Engineer: The target is a ribonuclease H family protein from Bacillaceae, possibly a single domain of it.

Target sequence: MKELTIYLDGACSGNPGPGGWAAIIVNKEDGKEVALSSYIKESTNNRMHLFACIEVLKKLKEEHKITLFCCSKYIVDCFVNSWHVRWIQKGWKNAKGKRIENQDLWMELLELIQHHEIQFLFIGADGNNPYIEECDRLAKLAIQQQCDLNIDVHSMAKLF

Starting minibinder, 93 residues: DDEIDKMLAELRRRAKTPRLRELAPELARAVEAYERVLRSGSGGDDRRRRAAAERLGDVFERLLEESRGDPELRRKIKFLLYTQVAERQRQQQ

Here is the predicted structure of the unmutated complex.
């Protein structure tokens, strides 16, 4: 089982508004990197980060051991505080009987994580990690250019 | 093009090895060759487009390999690569 470190960030040009996300996937054994980004015409910050996690995991063809660093406390706190367990037990409704926000994306993410050994860790967006800073710049580039990128940093002959 | 010119200048000033320094003129030639193919507008000559794209990609791969010892320069090369790929994809839309 291959070990990956994933760095992930998203940006929105309003809330709601145009958004973008980016991820850097690093293979821990050889240091090879893949950069992914996507433009989303209309989203919120929370939905953007959920999309990013889902799309990154969909790219993986086999089981991995994953350490995922993301700037979203919304996502990390879900797993740290086991919100998803309570949501499932209560039929995806809060204490007031209202549907849990973003249920559609949460259900998809929860299904995808079952295929991996994954740990979500919070990392601040204060610029102390160069991979997170790279994700922020790449997400903003995706918004600016309205395009998606999938770049294997070590096999680039077909990118152009 | 301003970003390419900045990178060429950076490589001349910061490259610590002869091989990395020699990649600056290779990058310049590969970018110019790629832009020339795009400007020519040959709708049916996909072979020339693919060859120019492959040369440009090969130069970026070597730049990233040869800059492993200079993380700051390597990050600049990566962002230049992202910008170039994104601009090409935007032009295809």
């Amino acid at each position: 089982m291959k070990e990956l470190t994933i760095y992930l960030d998203g940006a929105c040009s309003g809330n709601p508004g145009p958004g973008g996300w980016a991820a850097i996937i690093v293979n821990k054994e050889d240091g090879k990197e893949v950069a992914l980004s996507s433009y989303i015409k209309e989203s919120t910050n929370n939905r953007m980060h959920l999309f990013a996690c889902i799309e990154v995991l969909k790219k993986l063809k086999e089981e991995h051991k994953i350490t995922l660093f993301c700037c979203s406390k919304y996502i990390v706190d879900c797993f740290v505080n086991s919100w998803h367990v309570r949501w499932i037990q209560k039929g995806w409704k809060n204490a007031k009987g209202k549907r849990i926000e973003n249920q559609d994306l949460w259900m998809e993410l929860l299904e995808l994580i079952q295929h991996h050994e994954i740990q979500f860790l919070f990392i601040g967006a204060d610029g102390n990690n160069p991979y997170i800073e790279e994700c922020d710049r790449l997400a903003k580039l995706a918004i600016q250019q309205q395009c998606d990128l999938n770049i294997d940093v070590h096999s680039m002959a077909k990118l152009f | 093009d301003d970003e390419i010119d900045k990178m060429l200048a950076e490589l001349r000033r910061r490259a610590k090895t002869p091989r990395l320094r020699e990649l600056a003129p290779e990058l310049a030639r590969a970018v110019e060759a790629y832009e020339r193919v795009l400007r020519s507008g040959s709708g049916g000559d996909d072979r020339r487009r693919r060859a120019a794209a492959e040369r440009l990609g090969d130069v970026f791969e070597r730049l990233l390999e040869e800059s492993r010892g200079d993380p700051e320069l390597r990050r600049k090369i990566k962002f230049l690569l992202y910008t170039q790929v994104a601009e090409r994809q935007r032009q295809q839309q």

Analyst: All structures and binding outcomes here are predictions from a modeled interface, not measurements.

Engineer: Take R88→Q/R90→I, in the binder's helix 4. R88 lies against target F160 and hydrogen-bonds to the backbone of L159 and F160, while R90 bonds to target Q145. What happens?

Analyst: The mutant underperforms the parent sequence in silico, with no reliable binding pose. Glutamine has a shorter reach than arginine and isoleucine's side chain cannot hydrogen-bond, so either mutation might loosen this end of the helix.

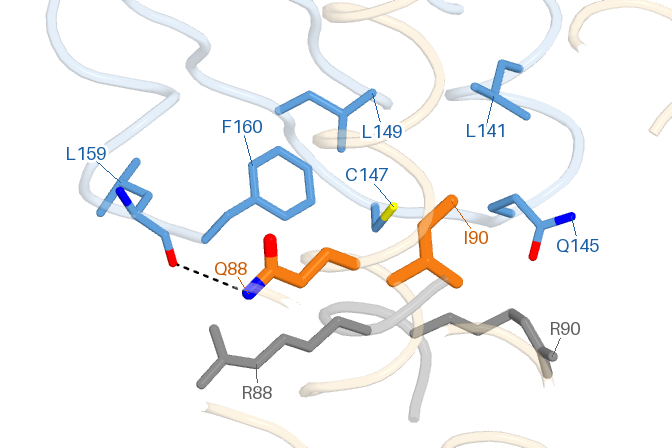
R88→Q/R90→I near target Q145, L159 and F160, with old side chains gray, new ones orange and target residues blue. Only one of the repeated predictions is pictured each time, with dashes for its possible hydrogen bonds; the text follows the consensus of the predictions, so the two can differ.

Engineer: What about E54→P/L56→E/Q89→N? In helix 3, E54 rests on target A157 and L56 on target F160. Q89, in helix 4, grazes the target's 147–149 loop region.

Analyst: This also underperforms in silico, and its placement is uncertain. Proline interrupts a helix's backbone hydrogen bonds, and glutamate puts a charge where leucine meets an aromatic ring. Both are plausible liabilities.

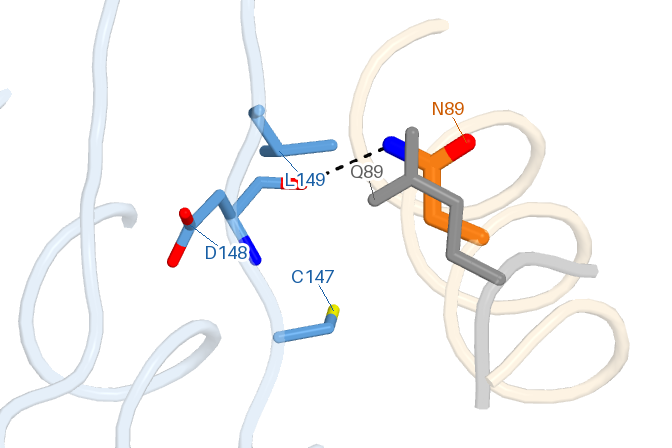
Q89→N beside target C147, D148 and L149.

Engineer: And Y34→L/F79→A/R88→K? Y34, in helix 2, touches target F160, as R88 does. F79, in helix 4, leans on target R137.

Analyst: In silico, it underperforms the parent sequence. No dependable pose emerges, but losing two aromatic rings probably leaves less surface to cover the target.

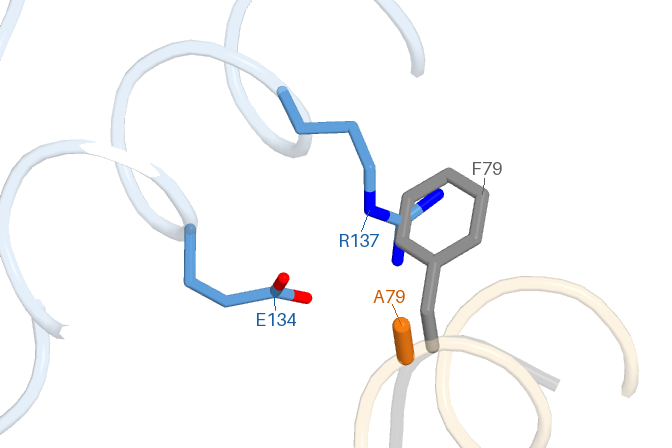
F79→A with target E134 and R137.

Engineer: Suppose F79→A/R88→K comes with A53→G instead. A53 sits in helix 3, against target F160.

Analyst: That mutant underperforms by a wide margin in silico, again without a trustworthy pose. Suspicion falls on the shared F79→A/R88→K pair, though neither mutation is tested alone.

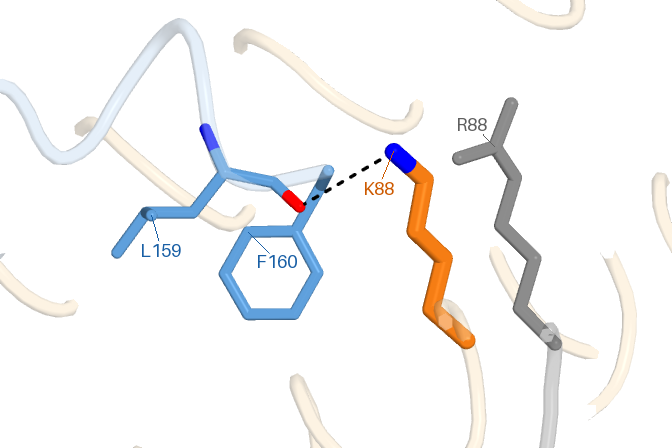
R88→K with target L159 and F160.

Engineer: How does L56→Y/R75→K fare? L56 contacts target F160, and R75, in helix 4, just brushes target P130.

Analyst: It roughly matches the parent sequence in silico and is not kept. Y56 still meets F160, so there seems to be room for a ring. K75 forms a salt bridge with target E133 to no evident net benefit, perhaps because exposed charge pairs compete with water.

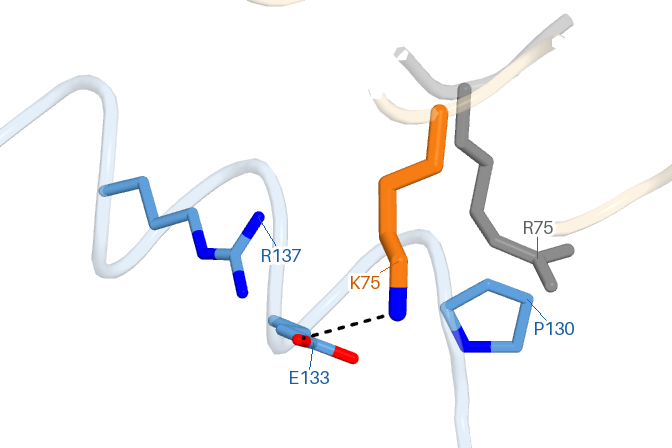
R75→K among target P130, E133 and R137.

Engineer: Consider R74→Y/R75→F. R74 makes a salt bridge with target E33, and its neighbor R75 has only that light touch on target P130.

Analyst: The mutant strongly outperforms in silico and becomes the parent sequence. Y74 hydrogen-bonds to target E33 and H154 and rests against the histidine. F75 spreads over target P130, Y131 and E134, while binder L64 and K78 gain contact with target V153. The likely advantage is that rings bury more surface here, with tyrosine's hydroxyl keeping a polar link to E33. The two mutations share the credit.

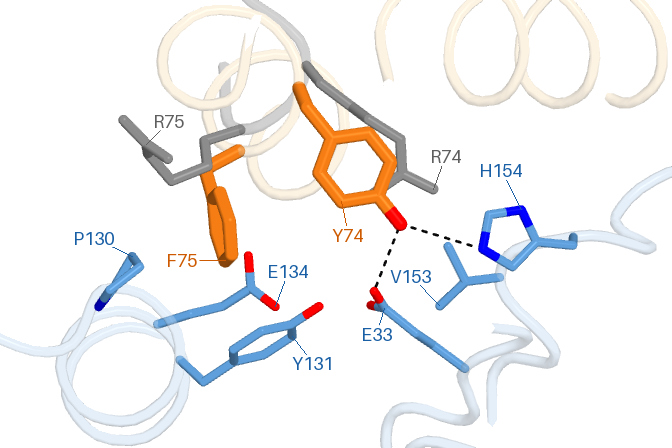
R74→Y/R75→F with target E33, P130, Y131, E134 and H154.

Engineer: On that background, what does E61→A/R88→Q/R90→I do? E61, in helix 3, lies along target H154 to M156 and bonds to the backbone of S155 and M156. The arginines hold target L159, F160 and Q145.

Analyst: It underperforms badly in silico. A61 and Q88 make no lasting contact, and binder F60 and L64 come off target M156. I90 finds target L141, Q145 and C147, but that evidently does not compensate. Losing backbone bonds at two points probably releases the target's C-terminal loop.

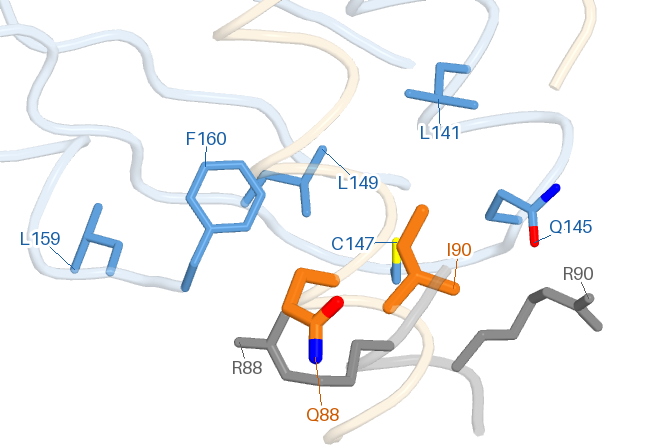
R88→Q/R90→I with target L141, Q145, C147, L159 and F160.

Engineer: What of F60→L/E61→Q/R88→K? F60, in helix 3, covers target M156 and F160, while E61 and R88 bond to that same loop's backbone.

Analyst: Conservative as it looks, the mutant heavily underperforms in silico. L60 touches only F160, Q61 bonds to the backbone of target H154 instead, and K88 keeps only the bond to L159. Binder Y34 and L56 lose F160 too. The loop appears sensitive to exact shape and bonding: glutamine, for instance, trades one of glutamate's acceptor oxygens for a donor.

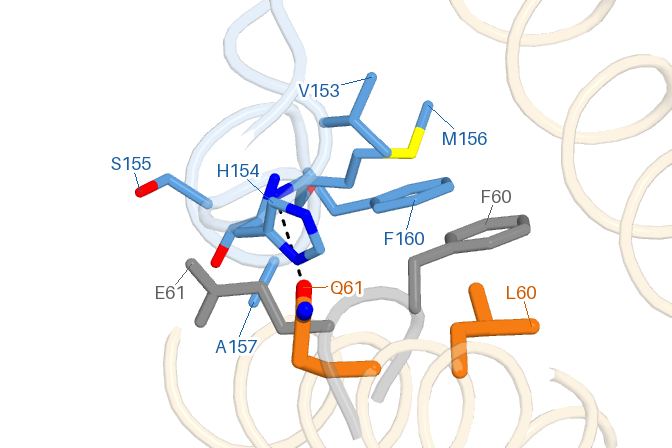
F60→L/E61→Q along target H154 to A157 and F160.

Engineer: Next is F79→T/Q89→K. F79 now lies across target R137 and L141, and Q89 is at the fringe of target C147 to L149.

Analyst: The parent sequence stays, as this mutant underperforms sharply in silico. T79 hydrogen-bonds to target E134 and K89 to the backbone of target D148, but the ring's contacts vanish and binder F60 and E61 lose some hold on the C-terminal loop. The new polar bonds seem a poor trade for buried surface.

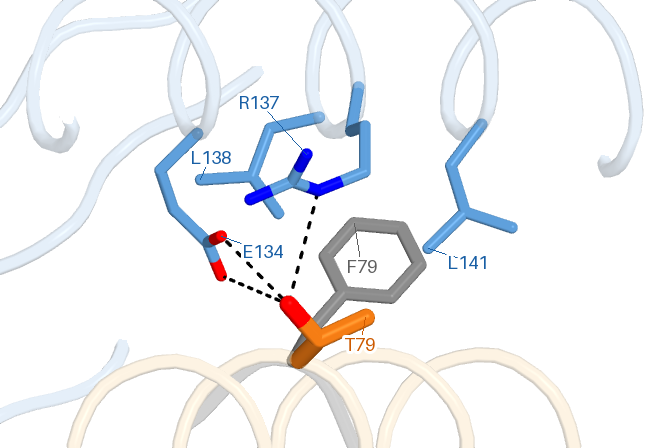
F79→T with target E134, R137, L138 and L141.

Engineer: And F60→L/Y74→G/F75→I? These rings sit on target M156 and F160, on E33 and H154, and on P130, Y131 and E134, respectively.

Analyst: It underperforms severely in silico, and the binder cannot be placed with confidence. Three patches lose aromatic cover at once, and glycine may also weaken helix 4.

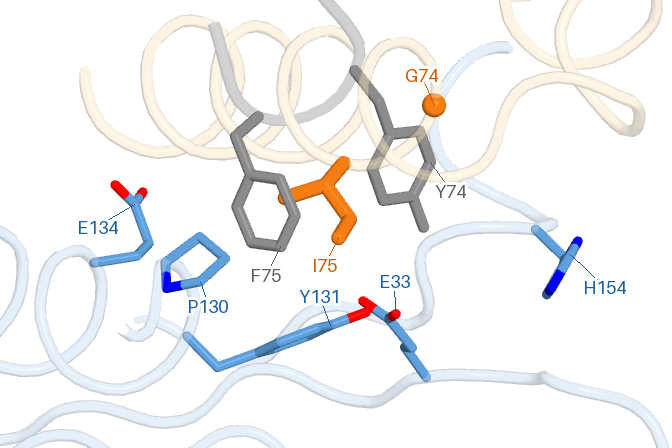
Y74→G/F75→I with target E33, P130, Y131, E134 and H154.

Engineer: What happens with L56→F/L64→Y/R88→W? L56 and R88 contact target F160, and L64, in helix 3, nestles against target V153 and M156.

Analyst: Here the mutant greatly underperforms in silico, and the binder shifts position. F56 moves to target V153, Y64 merely skims target D30 and G31, and W88 has no stable partner. Binder F60 leaves M156 and F160 for V153 and H154. Together the larger rings may be too bulky for the original fit.

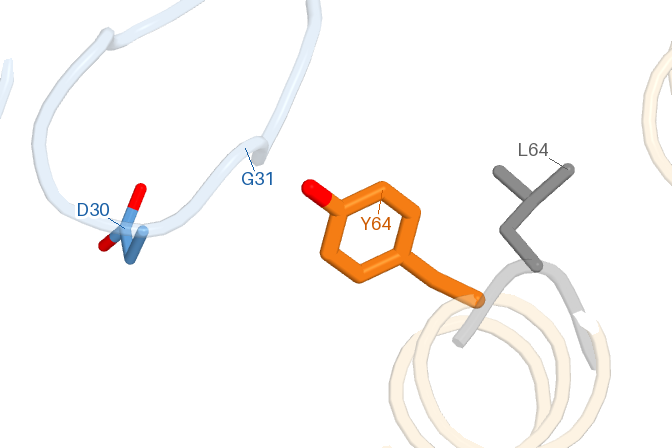
L64→Y near target D30 and G31, with the old binder overlaid on the new pose.

Engineer: How about L64→Q/F75→W/R90→E? L64 meets target V153 and M156, F75 covers the target's P130 patch, and R90 bonds to target Q145.

Analyst: In silico it underperforms by a long way, with no credible pose to inspect. A polar group on a greasy patch, a bigger ring and a reversed charge could each contribute.

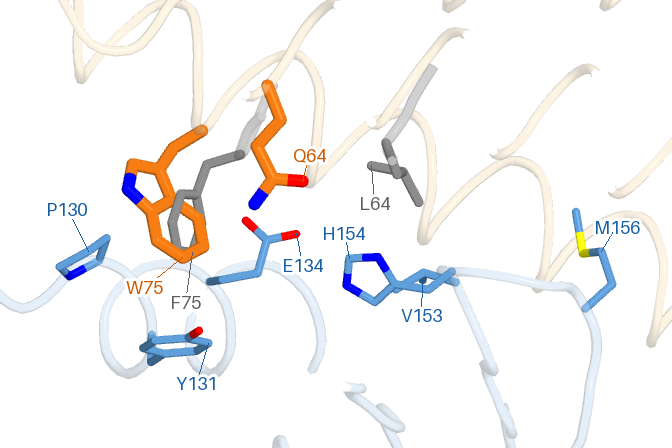
L64→Q/F75→W with target P130, Y131, E134, V153 and M156.

Engineer: Take A53→G/D58→S/K76→A. A53 touches target F160. D58 in helix 3 and K76 in helix 4 have no regular target contact.

Analyst: This one outperforms in silico and is the new parent sequence. G53 only grazes target A157 and F160, S58 and A76 remain uninvolved, and binder E61 loses its bond to the backbone of target S155. The contacts don't explain the gain. It does suggest that A53→G need not be the culprit in its earlier combination with F79→A/R88→K.

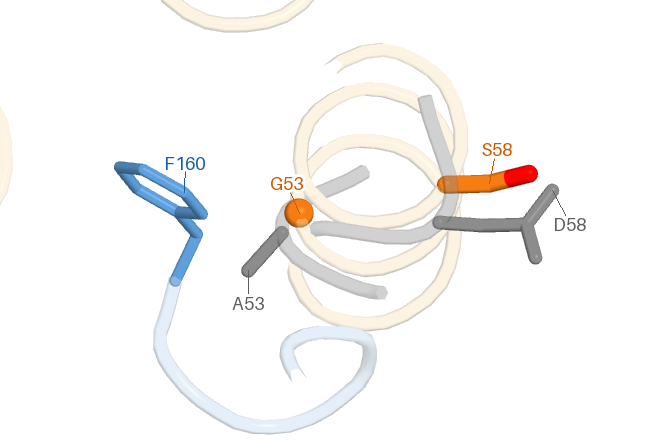
A53→G/D58→S with target F160.

Engineer: What about L64→G/L81→M/V85→P? L64 lies on target V153 and M156. In helix 4, L81 meets target M156 and F160, and V85 sits among target L149, I151, L159 and F160.

Analyst: It underperforms markedly in silico and yields no reliable pose. Glycine removes a hydrophobic contact, and proline probably distorts helix 4 where it faces the target's nonpolar cluster.

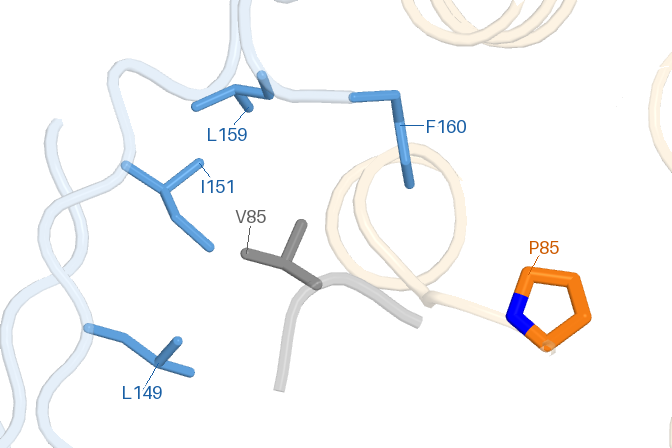
V85→P with target L149, I151, L159 and F160, the mutant overlaid on the parent sequence's pose.

Engineer: And E54→R/L81→G? E54 borders target A157, while L81 is up against target M156 and F160.

Analyst: Again the mutant underperforms steeply in silico, its position unresolved. Glycine at 81 would leave a gap in the hydrophobic center of the interface, though the charge reversal at 54 may matter too.

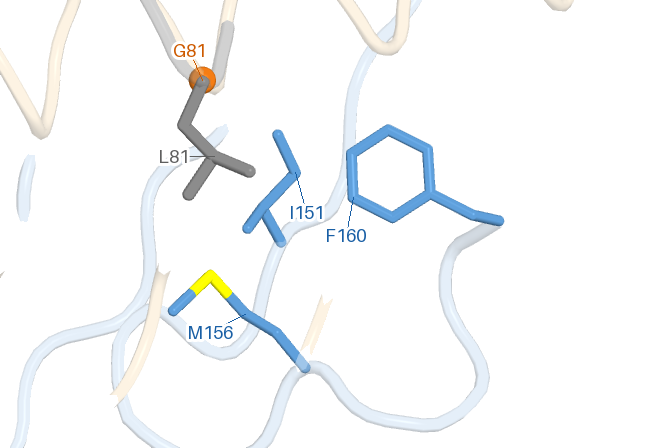
L81→G with target I151, M156 and F160, the mutant overlaid on the parent sequence's pose.

Engineer: Consider Q84→T/V85→A/R88→Y, all in helix 4. Q84 and R88 rest on target F160, with R88 no longer showing its backbone bonds. V85 contacts target L149, I151, L159 and F160.

Analyst: The mutant outperforms in silico, so it takes over as the parent sequence. T84 and Y88 both lie against F160, and A85 only brushes valine's former partners. Binder Y74 settles against target E33, while binder L64, T83 and A86 each shed a contact. Smaller neighbors may let tyrosine fit against F160, but no mutant separates the three changes.

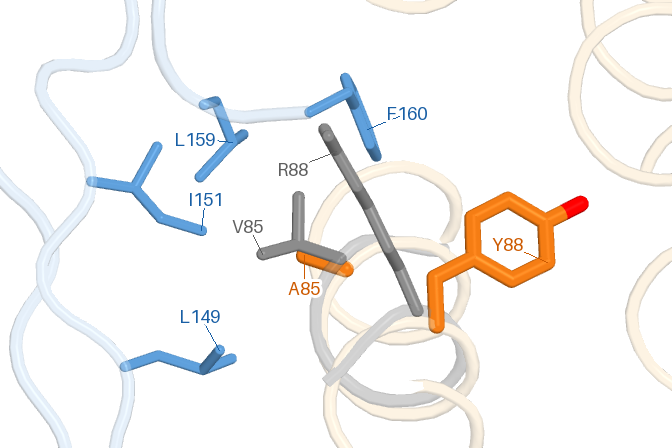
V85→A/R88→Y with target L149, I151, L159 and F160.

Engineer: What does E61→D/F79→Y/Y82→R do? E61 bonds to the backbone of target M156, and F79 covers target R137 and L141. Y82, in helix 4, contacts target A35, L138 and I151 and hydrogen-bonds to E134.

Analyst: It drastically underperforms in silico, and no convincing pose remains. Arginine would push a charge into a largely nonpolar pocket, and aspartate may be too short to reach the loop backbone. The effect of the added hydroxyl at 79 is unclear.

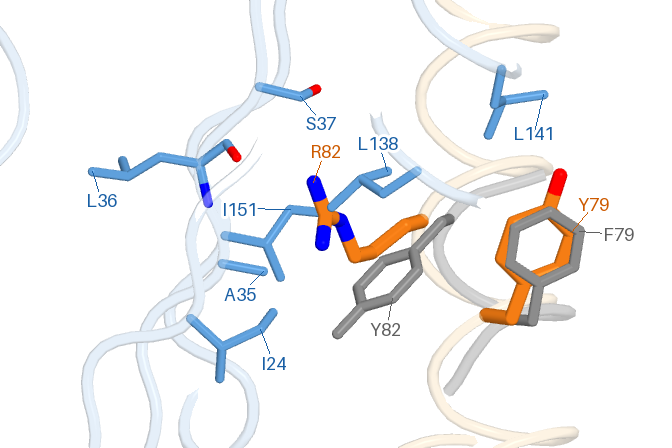
F79→Y/Y82→R with target A35, L138, L141 and I151, the mutant overlaid on the parent sequence's pose.

Engineer: And E54→D/P71→E? E54 now scarcely reaches target A157, and P71, in helix 4, has no consistent partner.

Analyst: In silico it is about level with the parent sequence, which is retained. D54 skims target K158 and E71 skims target P130. Both positions seem peripheral enough to tolerate these swaps.

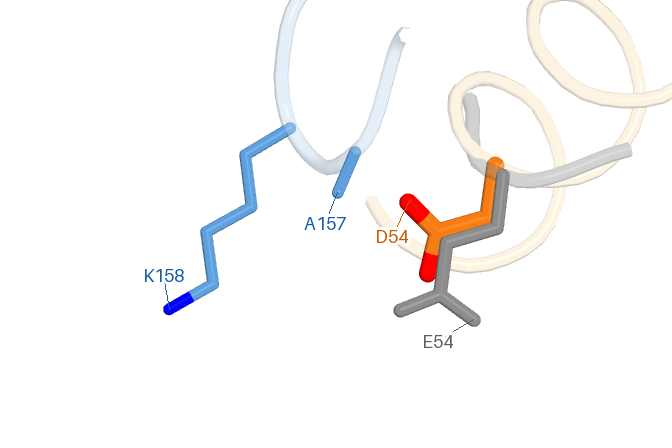
E54→D beside target A157 and K158.

Engineer: Which design is best overall?

Analyst: The one carrying A53→G/D58→S/R74→Y/R75→F/K76→A/Q84→T/V85→A/R88→Y. It far outperforms the starting design in silico, with a confidently predicted interface.

Final sequence: DDEIDKMLAELRRRAKTPRLRELAPELARAVEAYERVLRSGSGGDDRRRRAAGERLGSVFERLLEESRGDPELYFAIKFLLYTTAAEYQRQQQ

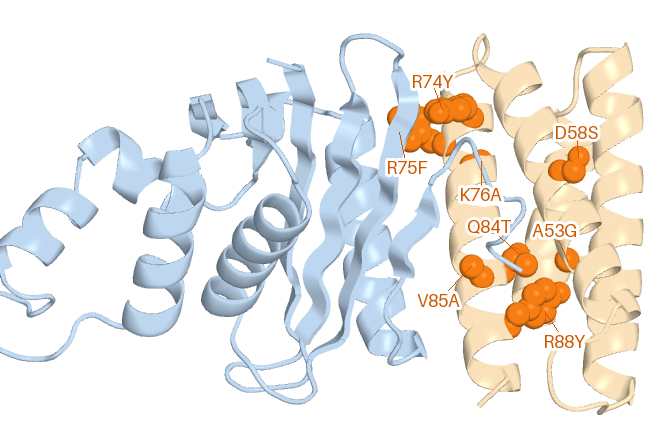
The final complex, with the target pale blue, the binder pale orange and side chains that differ from the start as orange spheres.

Engineer: So what does this target want from a binder?

Analyst: The predictions favor hydrophobic cover for its C-terminal loop. Binder Y34, L56, F60, L81, T84 and Y88 surround target F160, with F60 and L81 also meeting M156, and L64 meeting V153. Glutamate at binder position 61 holds that loop's backbone.

Along helix 4, they favor well-placed rings: Y74 at target E33, F75 over P130 and Y131, F79 across R137 and L141, and Y82 in the pocket of A35, L138 and I151. Polar links complete the fit, with binder K78 pairing with target E33 and E134, Y82 bonding to E134, R68 to H154 and R90 to Q145. Small residues are acceptable at binder positions 53 and 85.

Since the mutations come in groups, the warnings are inferences. The predictions argue against prolines within the contacting helices, glycine at 64, 74 or 81, charges at 56 or 82, shrinking the rings at 60, 75 or 79, replacing E61, and crowding several larger rings around the target's C-terminal loop at once.